# Mutations in a minibinder against the UPF0235 protein C15orf40 homolog

Target, the UPF0235 protein C15orf40 homolog from Endopterygota: MYITNTYMRRFFQISSSVMSKSKSKKAAAPTTQSPAPNNDPIQADKNGNICIRILAKPGAKNNGITDISTEGVGVQIAAPPSEGEANAELVKYLSKVLQLRKSDVSLGKGSRSRNKIVMVSKGVTTMEAIKELIQKEIES

Starting binder, 87 residues: SMEERMVEGFRRMIRSPERPTFITKLNALIMDMEEEKEEEGHVSEDFMRFFMLLRKLRSLLVEGTPKALDEAAEVFREIYRMWMASQ

Predicted structure:
Amino acid sequence: MYITNTYMRRFFQISSSVMSKSKSKKAAAPTTQSPAPNNDPIQADKNGNICIRILAKPGAKNNGITDISTEGVGVQIAAPPSEGEANAELVKYLSKVLQLRKSDVSLGKGSRSRNKIVMVSKGVTTMEAIKELIQKEIES
Amino acid sequence: SMEERMVEGFRRMIRSPERPTFITKLNALIMDMEEEKEEEGHVSEDFMRFFMLLRKLRSLLVEGTPKALDEAAEVFREIYRMWMASQ
Repeated sequence: MYITNTYMRRFFQISSSVMSKSKSKKAAAPTTQSPAPNNDPIQADKNGNICIRILAKPGAKNNGITDISTEGVGVQIAAPPSEGEANAELVKYLSKVLQLRKSDVSLGKGSRSRNKIVMVSKGVTTMEAIKELIQKEIES
Repeated sequence: SMEERMVEGFRRMIRSPERPTFITKLNALIMDMEEEKEEEGHVSEDFMRFFMLLRKLRSLLVEGTPKALDEAAEVFREIYRMWMASQ
């Protein structure tokens, strides 16, 4: 009972905080999306999963996201250039950046050496949320 | 009424550019509850009901169609009623 009320209180604190921000964000039209030519490295598939093209840069001292380009999202990986170790670290790192469970994030088919595809399960987040979190990580 | 003001505020927020931000924060809450459920091995009926409502809410907000967002506002109302009944 007490633990459930603690989580419910947190839910309403989140809701109130975000509702307050939505009033102040009315100033500019969000022009973040259009059906652009499909050079976006972040795309939904036909099933609603989200695919992220990654340009992986293993052997770094620290994990980090460097940039977003039409070639992919540049990610430095704090792991040896070994394929298995770099893949595991990439999935772990991105799950933390995206604030998702590791089970919601996986390597997709078509992943090659440095050109990897990361898959995010349908129903847990949106492309817009992913883009916001990636941009925030670039700026940190 | 307070309930209607809260629901209407939520209804506006989920149709605004803040919806992705809210989904991100909701995910963090759901993850903490998943961890609690796993650590305790047994959780109350109220915990499970609230947890399942949050997951339903997340799914509707991710879908984001007008019908899904109408349903999300009703899920929010149900959570509010659970909260008020627990006070």

The site has two parts. A target helix presents Y7, M8, F11, F12 and V18 to the binder's hydrophobic side chains. Beside it, binder helices 2 and 3 meet the target loops Q99–R101 and G123–T126 and a helix bearing A129, E132 and L133.

All structures and binding effects here are computed, not measured. Each variant is built from and compared with the incumbent, the best design so far, and mutations always refer to the binder.

## V62E

Should I prioritize V62E when choosing which binders to make?

Prediction: No, modelled binding falls. V62, in helix 3, rests against target G123, V124, T125 and T126, whereas glutamate finds no lasting partner. The binder shifts, and its P20 and T24 leave target E128, A129 and L133. A compact nonpolar side chain probably fits this loop better.

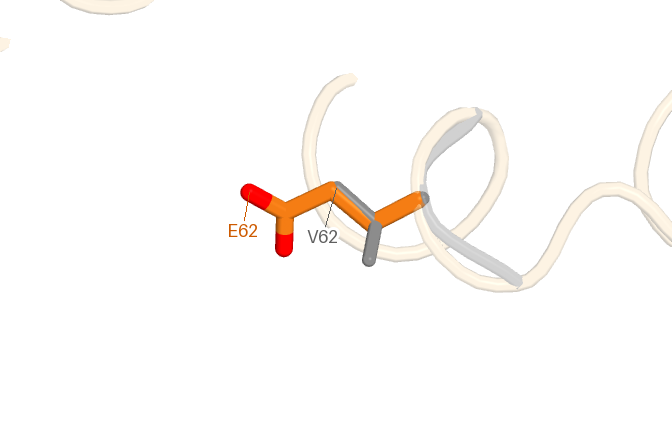
V62E, with the old binder overlaid on the new pose, the old side chain gray and the new orange; target residues, otherwise blue, are too distant to draw. Only one of the repeated predictions is pictured each time, with dashes for its possible hydrogen bonds; only those that persist from model to model count as bonds in the text.

## I23Y

True or false: I23Y would cost the binder some of its binding.

Prediction: True, a loss is expected. I23, in helix 2, only grazes target V124–T126. Tyrosine reaches target T125 and A129 and hydrogen-bonds to the V124 backbone, but binder N27 switches from that backbone to target Q99's, and binder P20 and M31 lose target A129 and L100, respectively. The ring may gain its contacts at its neighbours' expense.

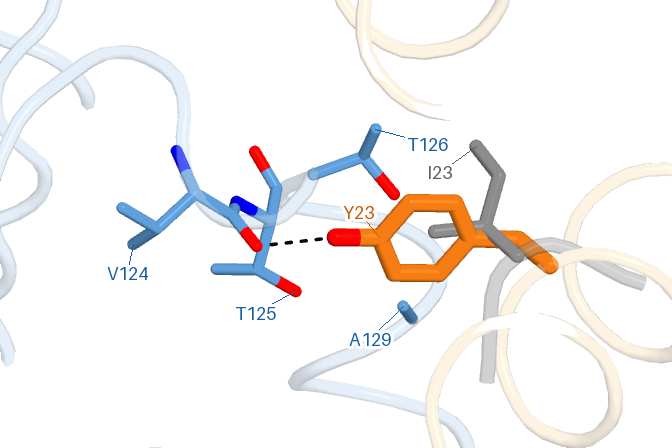
I23Y beside target V124, T125, T126 and A129.

## H42E

Could you say whether H42E is a favourable change for binding?

Prediction: It is computed to be neutral, so the incumbent stays. Neither side chain at this loop position keeps contact with the target, which likely explains why the added charge matters little.

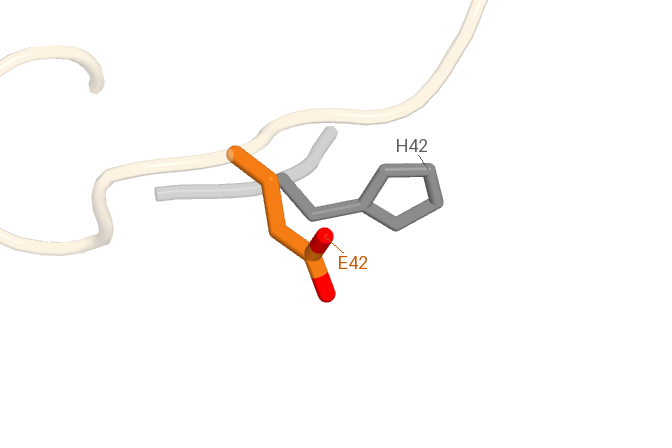
H42E, with no target residue near enough to show.

## F10W

Does F10W give better affinity than the incumbent has?

Prediction: No, predicted affinity is about equal, and F10 stays. In helix 1, a glancing contact with target M19 gives way to a hydrogen bond from tryptophan to target S15. An extra hydrogen bond need not bring a net gain.

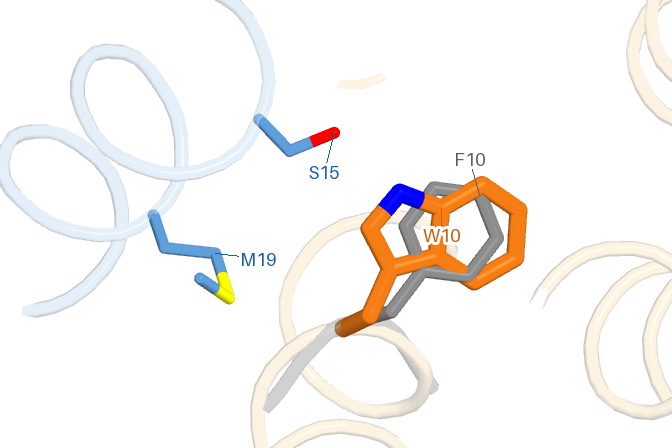
F10W with target S15 and M19.

## S86L

Does S86L strengthen or weaken the complex?

Prediction: Neither, as modelled, and it is not kept. S86, in helix 4, hydrogen-bonds to target N5, while leucine merely brushes target N5 and M8. This bond near the binder's end appears dispensable.

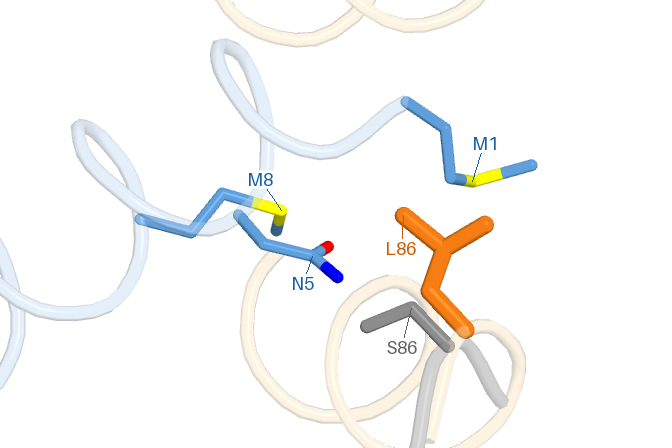
S86L with target M1, N5 and M8.

## N27Q, D32F and F47L

What would you expect N27Q, D32F and F47L together to do to binding?

Prediction: Probably weaken it greatly. In the incumbent, N27 hydrogen-bonds to the target's V124 backbone and D32 pairs with target R10, both from helix 2. F47, in helix 3, lies against target Y7 and bonds through its backbone to target T4. The variant cannot be placed reliably, so its contacts are unknown, and no single mutation can be blamed.

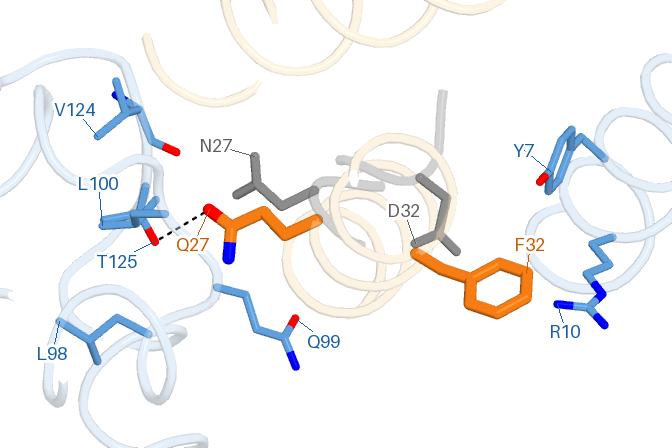
N27Q and D32F amid target residues including Y7, R10, Q99 and V124.

## M13F

Should I prioritize a binder carrying M13F?

Prediction: No, expected binding drops. M13, in helix 1, touches target V18, M19 and S22, but phenylalanine misses S22. Binder E18 also loses target K21 and S22, and binder F22 loses target V18. Flexible methionine seems to follow this helix better than a rigid ring does.

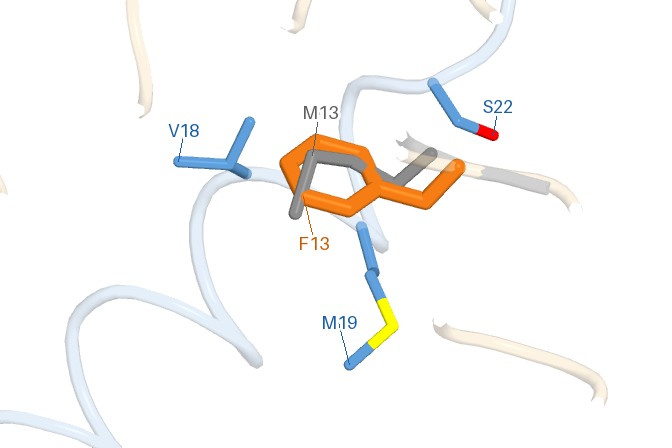
M13F beside target V18, M19 and S22.

## I23L

True or false: I23L would cost some binding.

Prediction: True, computed binding declines. Leucine gives up isoleucine's light touch on target V124–T126, the binder shifts, and its P20 and T24 part from target E128, A129 and L133. Since tyrosine also fares worse, isoleucine's particular shape may help seat helix 2.

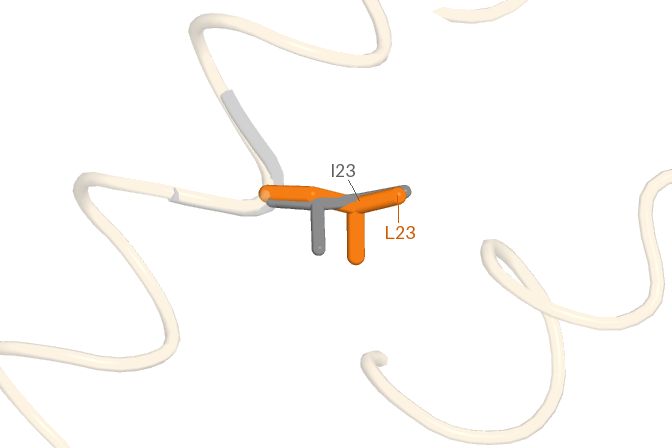
I23L, with the old binder superimposed on the new pose and no target residue in range.

## E36P, L57P and R58M

Could you tell me whether E36P, L57P and R58M together favour binding?

Prediction: No, they are modelled as highly unfavourable. Position 36, in helix 2, loses target I3 and Y7, and position 57, in helix 3, loses target F11. M58 still meets target V124 as arginine does, but binder N27 loses its bond there. Proline lacks a backbone NH and may disrupt both helices, though the mutations are not tested separately.

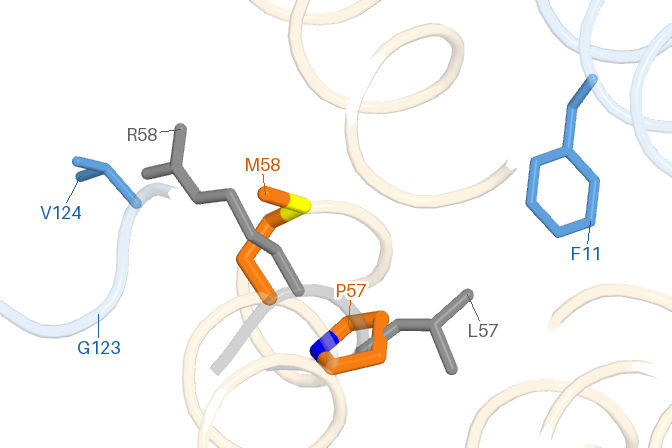
R58M and L57P with target F11, G123 and V124.

## M31N

Does M31N give better affinity than the incumbent has?

Prediction: Yes, predicted affinity improves, and this variant becomes the incumbent. M31, in helix 2, leans on target Q99 and L100, whereas asparagine hydrogen-bonds to the Q99 backbone. Loops often leave backbone groups available, and a short amide plausibly satisfies one here.

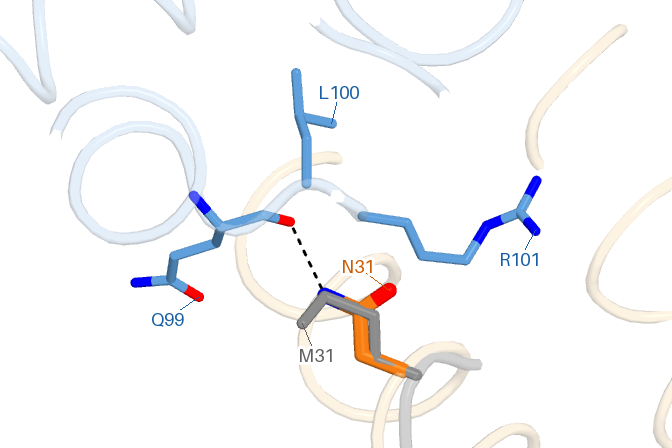
M31N beside target Q99, L100 and R101.

## T24I

Does T24I strengthen or weaken the complex?

Prediction: It strengthens the modelled complex and joins M31N in the incumbent. T24, in helix 2, contacts target L133, while isoleucine also reaches A129 and E132. It keeps threonine's branched shape but replaces the hydroxyl with hydrocarbon, which likely suits this largely nonpolar patch.

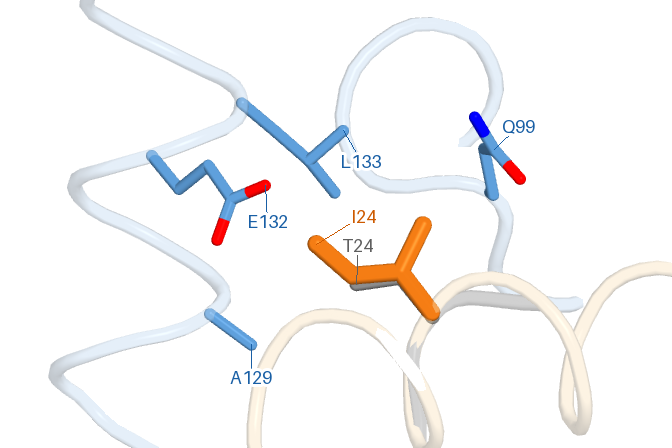
T24I with target Q99, A129, E132 and L133.

## E35W, D46T and F76L

What, if anything, would you expect E35W, D46T and F76L to do to binding?

Prediction: Probably weaken it sharply. Position 35 loses its faint contact with target R101, and position 46 still only skims target T4. In helix 4, F76 spans target F11 and F12, but leucine reaches only F11. Binder M6 picks up target F12, yet binder F47 loses its bond to target T4, and binder M82 leaves target M8. Reduced aromatic packing is a plausible cause, but no variant isolates it.

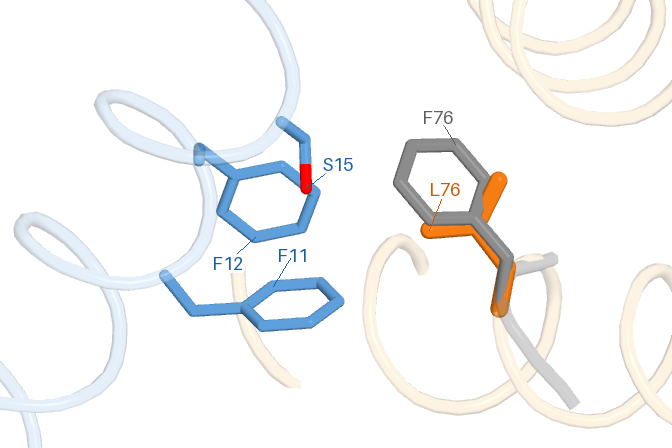
F76L with target F11, F12 and S15.

## A28R, E35D and F51L

Should I prioritize the combination of A28R, E35D and F51L?

Prediction: Yes, computed binding rises, and all three enter the incumbent. In helix 2, A28 scarcely reaches target R10 and Q99, while arginine settles against Q99. D35 forms a salt bridge with target R101, which E35 only grazes, although binder E34 loses its own bridge. Binder N31 adds a backbone hydrogen bond to target R101, and binder P17 meets target A28. Position 51, in helix 3, has no stable target contact either way. The credit belongs to the set.

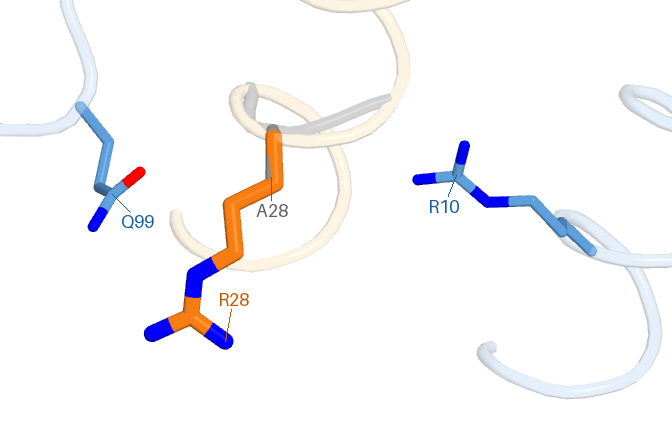
A28R with target R10 and Q99.

## V62H

True or false: V62H would cost the binder some binding.

Prediction: True, and the predicted loss is large. Histidine abandons valine's contacts with target G123–T126. The binder moves, separating its P17 from target A28 and its P20 from target E128 and A129. As with glutamate, a larger, more polar side chain seems unable to nestle against this loop.

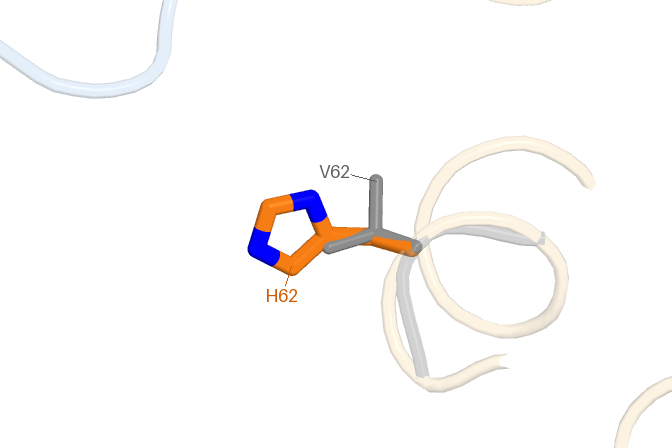
V62H, with the old binder laid over the new pose and no target residue close enough to appear.

## W83M

Could you say whether W83M is favourable for binding?

Prediction: It is expected to be neutral, so W83 stays. From helix 4, methionine keeps tryptophan's contacts with target M8, R9 and F12 but not N5. Binder P17 and R28 also lose target A28 and Q99, respectively. A long nonpolar side chain apparently suffices here.

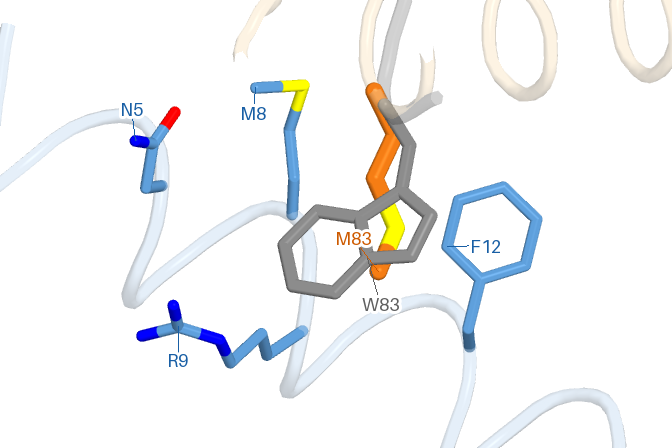
W83M with target N5, M8, R9 and F12.

## N31E

Does N31E give better affinity than the incumbent has?

Prediction: No, modelled affinity is far poorer. Asparagine's hydrogen bonds with target Q99 and R101 disappear, glutamate hardly meets R101 despite their opposite charges, and binder R28 loses target Q99. Neither glutamate's side chain nor methionine's can donate a hydrogen bond to a backbone carbonyl, which may explain why asparagine outranks both.

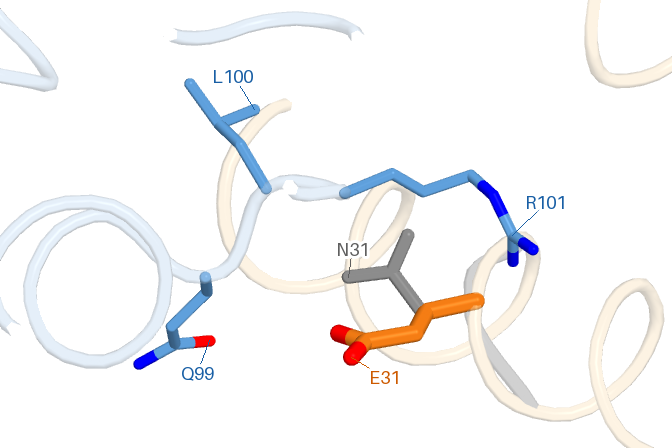
N31E beside target Q99, L100 and R101.

## The overall best: T24I, A28R, M31N, E35D and F51L

The last incumbent is predicted to bind far better than the start, with a confidently modelled interface.

Final sequence: SMEERMVEGFRRMIRSPERPTFIIKLNRLINDMEDEKEEEGHVSEDFMRFLMLLRKLRSLLVEGTPKALDEAAEVFREIYRMWMASQ

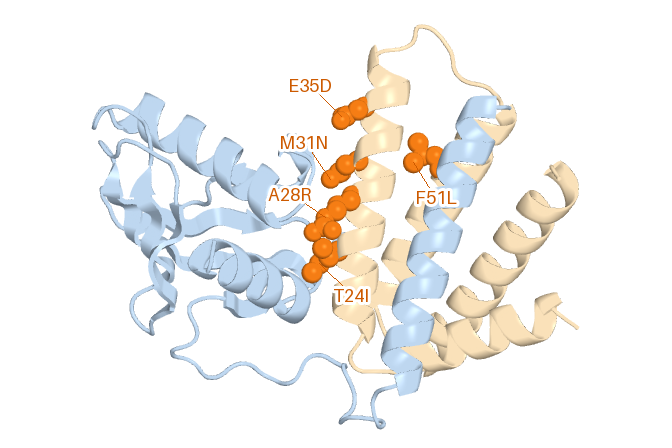
The final complex, with the target pale blue, the binder pale orange and side chains differing from the start as orange spheres.

## What this target wants

The predictions favour a hydrophobic face around target Y7, M8, F11 and F12, supplied by binder residues including F22, F47, F50, L57 and F76. Along the same target helix, they prefer methionine to phenylalanine at binder position 13 and accept tryptophan or methionine at 83.

Across the rest of the site, they favour compact valine at binder position 62, isoleucine at 23 and 24, and a short hydrogen-bond donor, asparagine, at 31. Binder R28 and D35, facing target Q99 and R101, are supported only as a set with L51. The changes tried at 10, 42 and 86 matter little.

The predictions argue against larger polar residues at 62, leucine or tyrosine at 23, and glutamate at 31. Less certainly, because the mutations come in groups, they discourage prolines in the interface helices and shrinking the binder's F47 or F76.